The target is a rhodanese-like domain-containing protein from Cyanobacteriota.

Target sequence: MQSTSKPCCVNISPKEFLNLPNRPILIDVRMEIEYKTFRAPNARLVGMTDVLLGLRSKESRKNRWPQWLQDLTKKRDTPVAIICLAGQRSYLVGEQLAKAGFKEVYNIQGGMMEWCRLGLDVEKGEADAINAVVAAA

Starting nanobody (VHH), numbered sequentially along the chain: EVQLVESGGGLVQTGGSLRLSCTASGSITSFDLMGWYRQVPGTQYELVAGITSGGETYYEDSVKGRFTISRDNAKNTLYLQMNSLKPEDTGMYYCAGFQLAILRLSWGQGTQVTVSS

Predicted complex (target, then binder):
Amino acid sequence: MQSTSKPCCVNISPKEFLNLPNRPILIDVRMEIEYKTFRAPNARLVGMTDVLLGLRSKESRKNRWPQWLQDLTKKRDTPVAIICLAGQRSYLVGEQLAKAGFKEVYNIQGGMMEWCRLGLDVEKGEADAINAVVAAA
Amino acid sequence: EVQLVESGGGLVQTGGSLRLSCTASGSITSFDLMGWYRQVPGTQYELVAGITSGGETYYEDSVKGRFTISRDNAKNTLYLQMNSLKPEDTGMYYCAGFQLAILRLSWGQGTQVTVSS
Repeated sequence: MQSTSKPCCVNISPKEFLNLPNRPILIDVRMEIEYKTFRAPNARLVGMTDVLLGLRSKESRKNRWPQWLQDLTKKRDTPVAIICLAGQRSYLVGEQLAKAGFKEVYNIQGGMMEWCRLGLDVEKGEADAINAVVAAA
Repeated sequence: EVQLVESGGGLVQTGGSLRLSCTASGSITSFDLMGWYRQVPGTQYELVAGITSGGETYYEDSVKGRFTISRDNAKNTLYLQMNSLKPEDTGMYYCAGFQLAILRLSWGQGTQVTVSS
């Protein structure tokens, strides 16, 4: 099933991302203060450390990943795209997700720096309820 | 276009202190977020400390209690006071600022901080 697939994270521009027919879920791996100040529309905050540690073990995943991201471990053909400030952290995260079996992974080349340079829309404000912390017992 | 120029880097022994300055060519009150990024050896930029226009601050866990970010609006200058420096703090430090009104991210050229053991 997966033996013929080669794990890879594909670099795409912000404009290429916006033109994808099945637009991926966009994961912003920056810090919350950056995300709240300016972010790509519909981006969901999951910081880089949280993503990476959740790939290390099921226990860390339960504690660090929002439920919607945990659910994607059962549907790893769902396209995802990763964005950070300059494209470096998000590429690292994307490569690790691809190695973990996510089939369609994109990195937003140039990150929010390129997004803003192109004059593309941004949002601001508190993270939405999708990223709400689930209390651990 | 506001330009940012960092200064104050240098060589310091473990336990020492440095104060970084970031002088803007225009008013820093126009920035919704300003901060100091550190380039980790390899490929990554990480936010070390940040301050919003409303005065909310952020510090990376590894620098909390040792570093202090501040602004002087009259001098159009952002500061990073770095105390109790460790070799792990070695890196290139960049001042950055985001102006939401014009969708502009400004980034300086960097100042080198080297902490010797």

All structures and binding effects described here are inferred by computation, and none has been observed in an experiment.

## Mutant F98Y

Phe98, in the binder's CDR3, rests against target residues Phe38 and Cys116. If the binder is changed by F98Y, it is predicted to bind less strongly, so the starting design remains the parent. The mutant cannot be placed reliably on the target. Tyrosine adds only a hydroxyl, which may be costly to bury against this nonpolar patch.

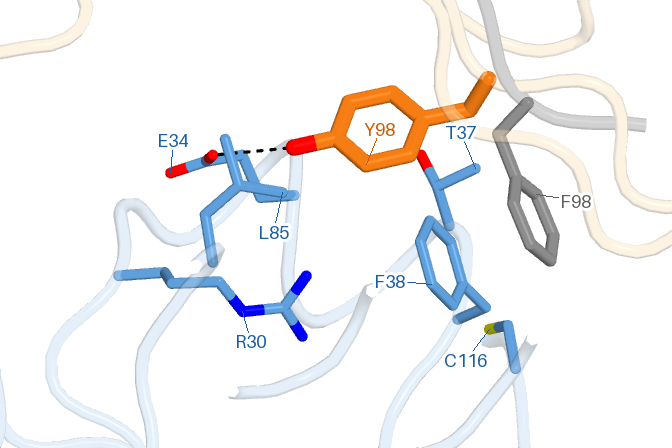
F98Y near target Arg30, Glu34, Thr37, Phe38, Leu85 and Cys116, with the old side chain gray, the new one orange and the target's residues blue. Here and below, any dashes link polar atoms that lie close in one sampled model; the text follows the consensus of the predictions, so the two can differ.

## Mutant T52K

Thr52, in the binder's CDR2, touches target Ile33. No appreciable effect on affinity is expected from T52K, and the parent stays. Lysine keeps the same contact, probably through the hydrocarbon part of its side chain, and finds no partner for its charge.

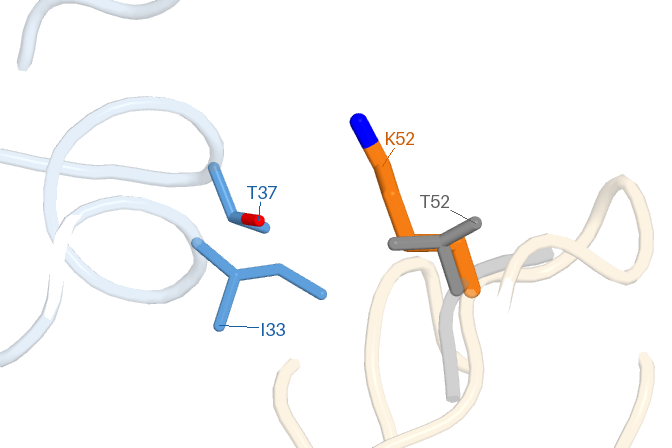
T52K beside target Ile33 and Thr37.

## Mutant L33A/F98Y

The binder's Leu33, in CDR1, lies against Ile33, Glu34 and Thr37 of a target helix, while its Phe98 meets target Phe38 and Cys116. Given L33A/F98Y, the model expects greatly diminished binding, and both changes are dropped. No dependable binding arrangement emerges. The decline exceeds that of F98Y alone, suggesting that alanine is too small to replace leucine against the helix.

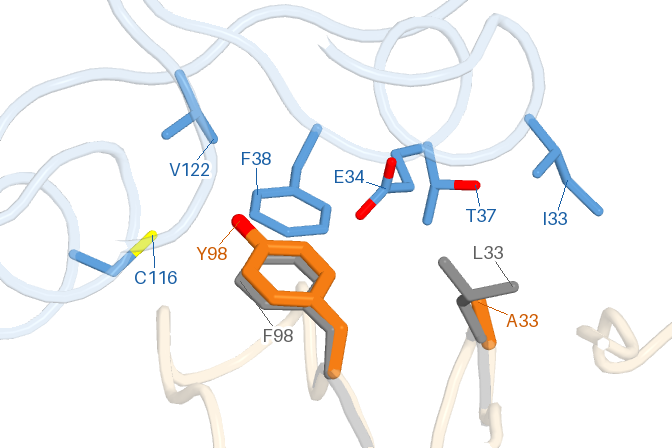
L33A/F98Y laid onto the parent's pose, with target Ile33, Glu34, Thr37, Phe38, Cys116 and Val122.

## Mutant L105F

Leu105, in the binder's CDR3, contacts target Leu85 and Met113. The complex bearing L105F is predicted to be much tighter, and this mutant becomes the parent. Phenylalanine keeps both partners, and its broader ring probably covers their hydrophobic surface more fully. The binder's Tyr37 loses its nonpolar contact with target Glu34, evidently at little cost.

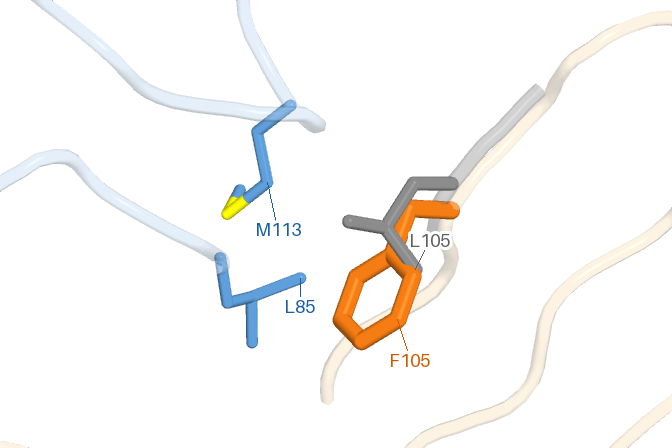
L105F against target Leu85 and Met113.

## Mutant T52I/L100F

The binder's Thr52 touches target Ile33, and its CDR3 residue Leu100 lies against target Lys124. With T52I/L100F, the binder is computed to bind about as strongly as the parent, which is retained. Ile52 still meets target Ile33, and Phe100 spreads across target Val122, Glu123 and Lys124, while the binder's Leu103 loses target Gly119. The wider contact brings no net gain, perhaps because this stretch of target loop is largely charged.

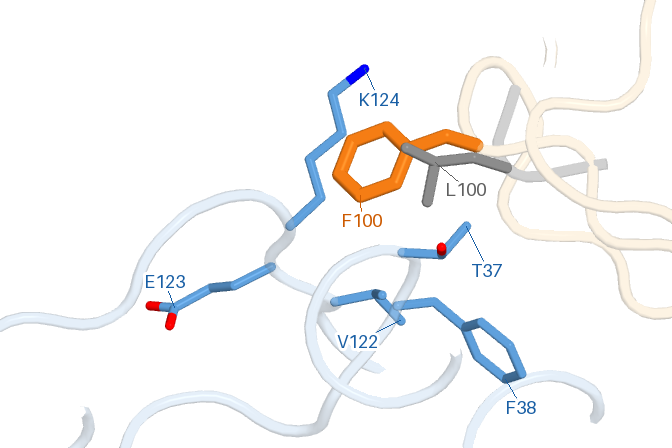
L100F with target Thr37, Phe38, Val122, Glu123 and Lys124.

## Mutant F98T

F98T replaces the binder ring that sits against target Phe38 and Cys116. The change is predicted to weaken binding greatly and is not kept. Threonine reaches Phe38 but not Cys116, and the binder's Leu100 also comes into contact with Phe38. As with tyrosine, a hydroxyl may be poorly suited to this nonpolar site.

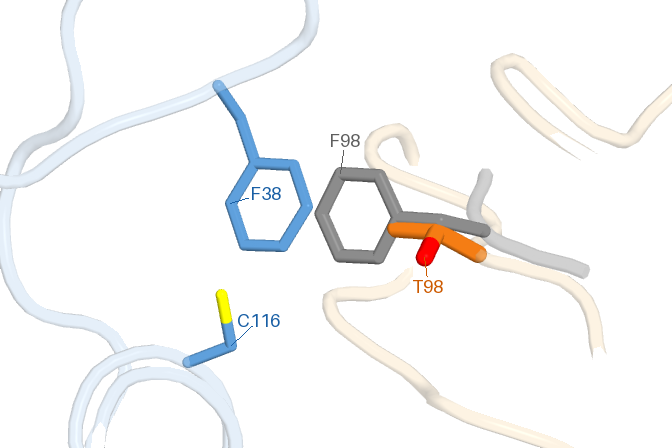
F98T near target Phe38 and Cys116.

## Mutant T57I/L103K

The binder's Thr57, in CDR2, only grazes target Ile33, whereas its CDR3 residue Leu103 contacts target Cys116, Gly119 and Val122. The predicted effect of T57I/L103K on affinity is beneficial, and both changes pass into the new parent.

Ile57 remains peripheral. Lys103 stays against target Val122, hydrogen bonds to the backbone of Gly119 and Leu120, and forms a salt bridge with Asp121. Lysine suits such a loop because it offers a nonpolar stem and a tip that donates hydrogen bonds to carbonyls. These contacts could explain the gain, although neither change is tested alone.

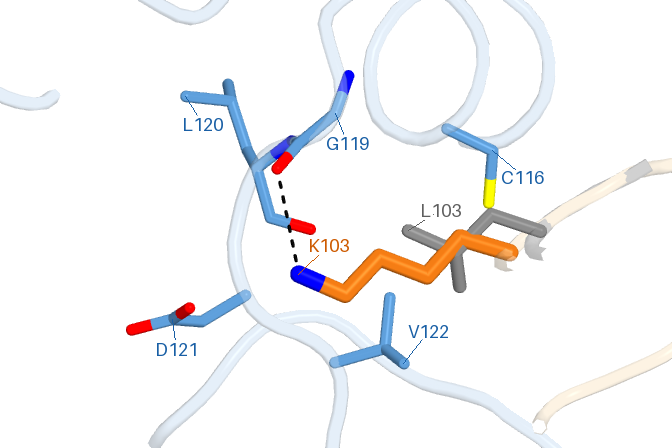
L103K with target Cys116, Gly119, Leu120, Asp121 and Val122.

## Mutant L33E/I57V

The binder's Leu33 lies against target Ile33, Glu34 and Thr37, and its Ile57 brushes target Ile33. Given L33E/I57V, the model expects sharply diminished binding, so the parent stands. The position of this mutant on the target is uncertain. A carboxylate beside target Glu34 is a more plausible cause than the trimming of a peripheral side chain, but this pair cannot separate the two.

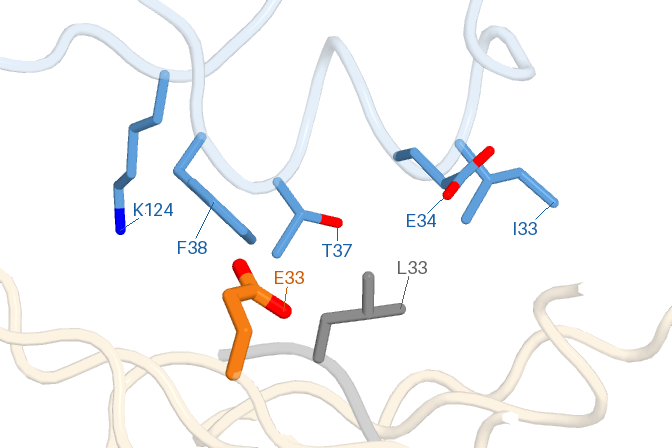
L33E near target Ile33, Glu34, Thr37, Phe38 and Lys124.

## Mutant K103D

The binder's Lys103 bonds to the target backbone at Gly119 and Leu120, pairs with Asp121 and touches Val122. The complex bearing K103D is predicted to be much looser, and lysine is retained. Aspartate keeps only the Val122 contact, while the binder's Leu47 and Leu100 lose target Met31 and Val122, respectively. A short acidic side chain cannot donate hydrogen bonds to the carbonyls and is probably repelled by target Asp121.

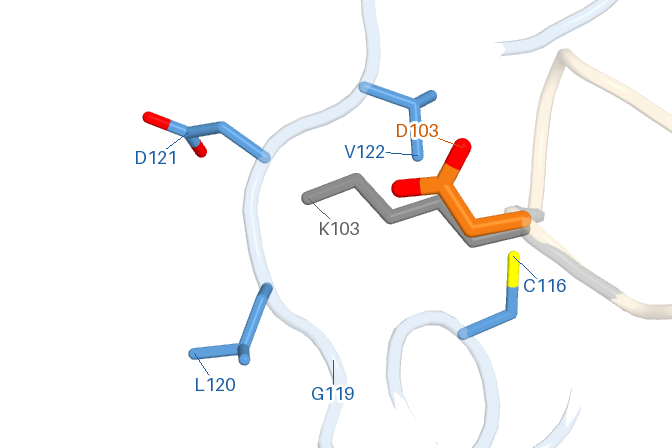
K103D with target Cys116, Gly119, Leu120, Asp121 and Val122.

## Mutant F105S

In the current parent, the binder's Phe105 contacts target Phe38, Leu85 and Met113. With F105S, the binder is computed to bind far more weakly, and the change is discarded. Serine scarcely reaches Met113, and the binder's Phe98 loses target Cys116. The predicted order of phenylalanine, leucine and then serine suggests that this site rewards hydrophobic bulk.

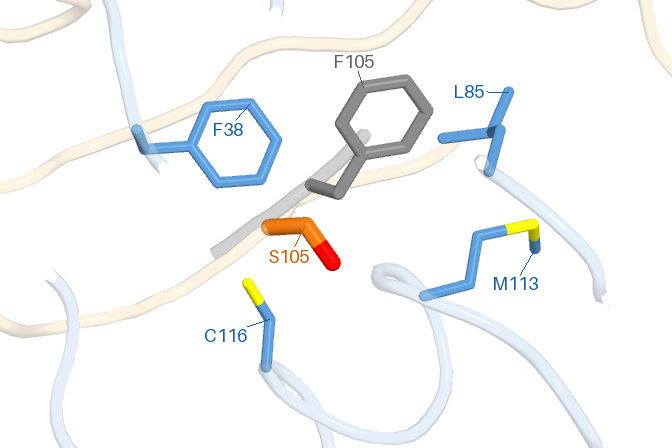
F105S near target Phe38, Leu85, Met113 and Cys116.

## Mutant L100V

The binder's Leu100 now rests against target Val122 and Lys124. If changed by L100V, the binder is expected to bind about as strongly, so the parent stays. Valine leaves both partners and touches target Thr37 instead. Elsewhere, the binder's Glu56 gains target Ile33 and its Leu47 loses target Met31. The particular contacts of Leu100 thus appear replaceable.

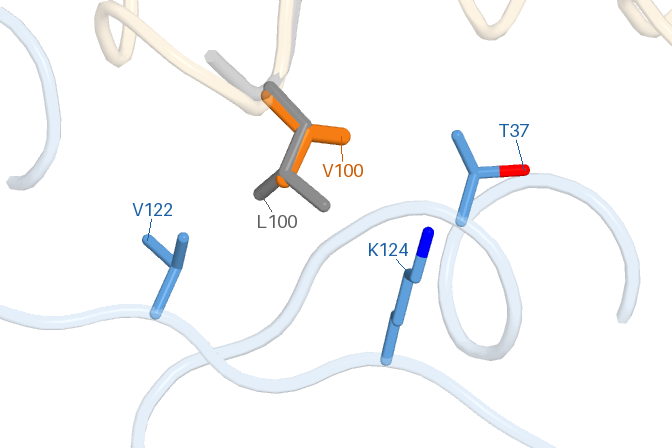
L100V with target Thr37, Val122 and Lys124.

## Mutant G50E/L100F

Gly50, in the binder's CDR2, makes only marginal contact with target Ile33, and its Leu100 meets target Val122 and Lys124. The predicted effect of G50E/L100F on affinity is strongly detrimental, and neither change is kept.

Glu50 presses against target Ile33 and Glu34, bringing two negative charges together, while Phe100 adds target Glu123 to its contacts. The binder's Lys103 loses its hydrogen bonds and salt bridge, and new contacts from its Tyr45 and Glu56 do not compensate. Since L100F was tolerated alongside T52I, repulsion at Glu50 is the likelier cause, though it is not isolated.

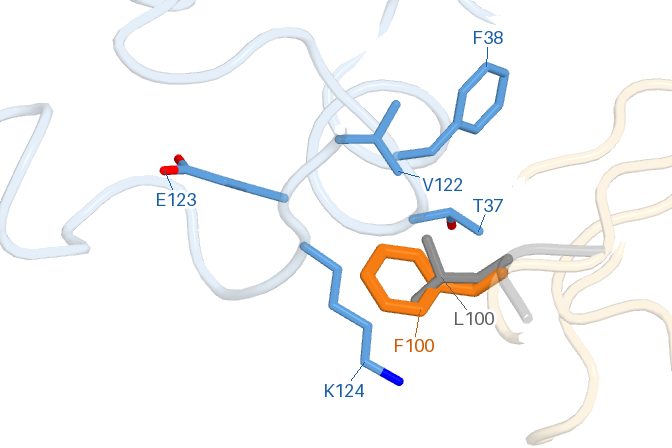
L100F near target Thr37, Phe38, Val122, Glu123 and Lys124.

## Mutant L33V

L33V shortens the binder side chain that lies against target Ile33, Glu34 and Thr37. The model expects greatly diminished binding, and leucine stays. Valine touches target Ile33, Thr37 and Phe38 but no longer Glu34, and the binder's Lys103 loses both backbone hydrogen bonds. Hydrophobicity alone appears insufficient here, and leucine's length and shape may help to seat the binder as a whole.

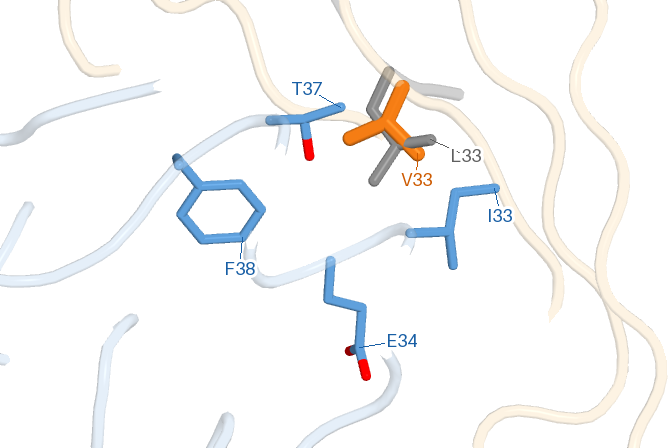
L33V against target Ile33, Glu34, Thr37 and Phe38.

## Mutant F98P

F98P alters the binder residue that spans target Phe38 and Cys116. The resulting complex is predicted to be little different from the parent's, and the change is not adopted. Proline touches only Phe38. The binder's Asp32 gains a salt bridge with target Lys124 and its Glu56 meets target Ile33, while its Leu47 loses target Met31 and its Lys103 loses the bond to target Leu120.

Threonine also lost Cys116 yet fared far worse, so that contact does not explain the difference. Proline may be tolerated because it is nonpolar, or because the gains elsewhere offset its losses.

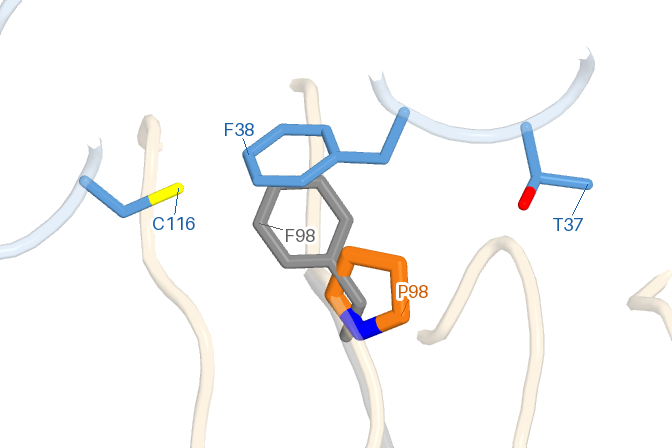
F98P near target Thr37, Phe38 and Cys116.

## Mutant Y58Q

Tyr58, in the binder's CDR2, lies against target Met31 and Ile33. With Y58Q, the binder is computed to bind much more strongly, and this mutant becomes the parent. Glutamine preserves both contacts and adds a hydrogen bond to the backbone of target Ile33. Its flexible amide probably satisfies a backbone group that the rigid tyrosine could not. The gain comes even though the binder's Lys103 loses its salt bridge with target Asp121.

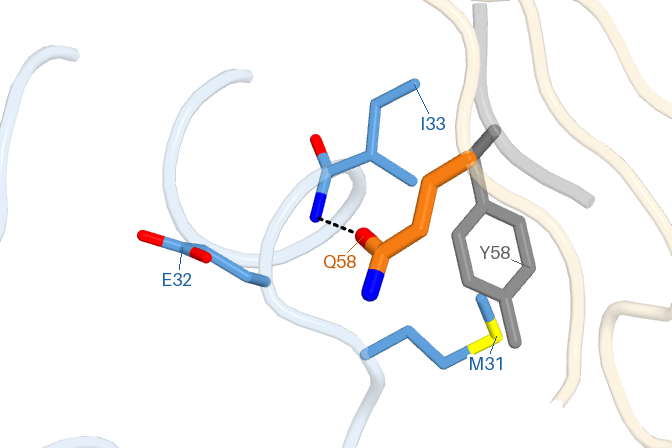
Y58Q with target Met31, Glu32 and Ile33.

## Mutant L33E

L33E is now made alone, at the binder leucine that contacts target Ile33, Glu34 and Thr37. The binder is predicted to bind far less strongly, and the parent is retained. Glutamate keeps only Thr37, probably because its charge is ill suited to both the nonpolar Ile33 and the acidic Glu34. The salt bridge between binder Lys103 and target Asp121 returns without rescuing the design. This change could by itself account for the earlier result with L33E/I57V.

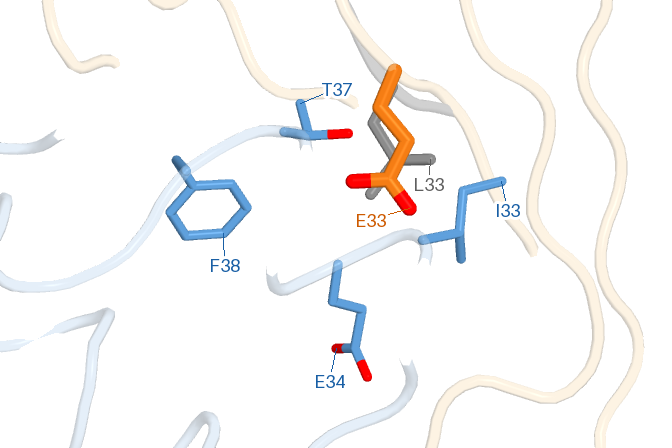
L33E near target Ile33, Glu34, Thr37 and Phe38.

## Mutant F98P/L100I

The binder's Phe98 contacts target Phe38 and Cys116, and its Leu100 contacts target Val122 and Lys124. The expected effect of F98P/L100I on affinity is detrimental, so both changes are dropped. Pro98 keeps only Phe38, and Ile100 meets Phe38 and Val122. The binder's Lys103 loses its bond to target Leu120 and its contact with Val122. Each position tolerated a change in an earlier parent, but altering both may disturb CDR3, and the share of each is unresolved.

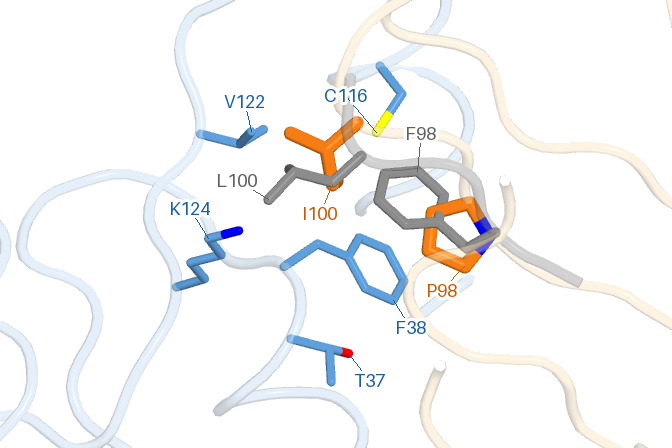
F98P/L100I with target Thr37, Phe38, Cys116, Val122 and Lys124.

## Mutant D32S

Asp32, in the binder's CDR1, only brushes target Thr37. Given D32S, the model expects essentially unaltered binding, and the parent stays. Serine is just as remote from the target, consistent with a position at the rim of the interface.

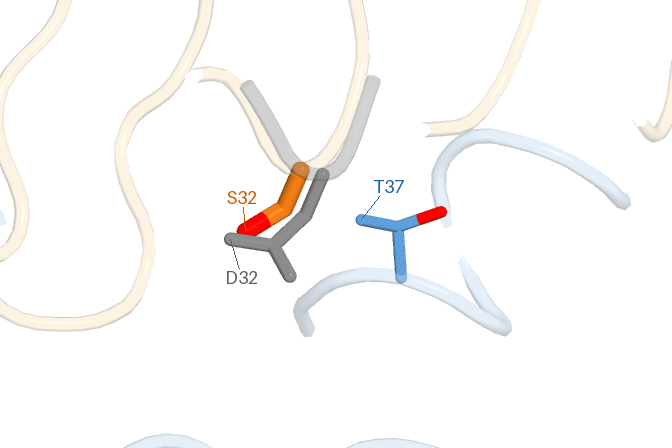
D32S near target Thr37.

## What the predictions favor

The best design carries T57I/Y58Q/L103K/L105F. It has a confidently modelled interface and is predicted to bind much more strongly than the starting nanobody.

Final sequence: EVQLVESGGGLVQTGGSLRLSCTASGSITSFDLMGWYRQVPGTQYELVAGITSGGEIQYEDSVKGRFTISRDNAKNTLYLQMNSLKPEDTGMYYCAGFQLAIKRFSWGQGTQVTVSS

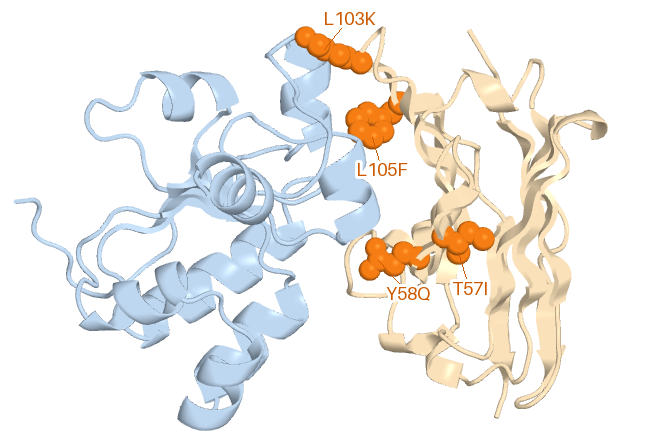
The final complex, with the target pale blue, the binder pale orange and the side chains that differ from the start as orange spheres.

The predictions favor hydrophobic coverage of target Phe38, Leu85, Met113 and Cys116. A large ring at binder position 105 serves best, supported by Phe98 and the untested framework residue Trp107. Position 98 appears to need a nonpolar side chain, with proline tolerated in one background. Against the target helix bearing Ile33, Glu34 and Thr37, binder position 33 prefers leucine to every alternative tried.

Around these contacts, the predictions favor side chains that hydrogen bond to the target backbone: glutamine at binder position 58 for target Ile33 and, less certainly, lysine at 103 for target Gly119 and Leu120. The salt bridge to target Asp121 seems dispensable. The binder's Tyr37, Tyr45 and Glu56 make further polar contacts with target Glu34, Arg89 and Lys36, respectively, but their importance is untested. Binder positions 32, 52 and 100 allow some variation without predicted gain.

The changes to avoid, on these predictions, are smaller side chains at binder positions 33 and 105, hydroxyl groups at 98, and acidic residues facing target Glu34 or Asp121, whether at binder position 33, 103 or probably 50.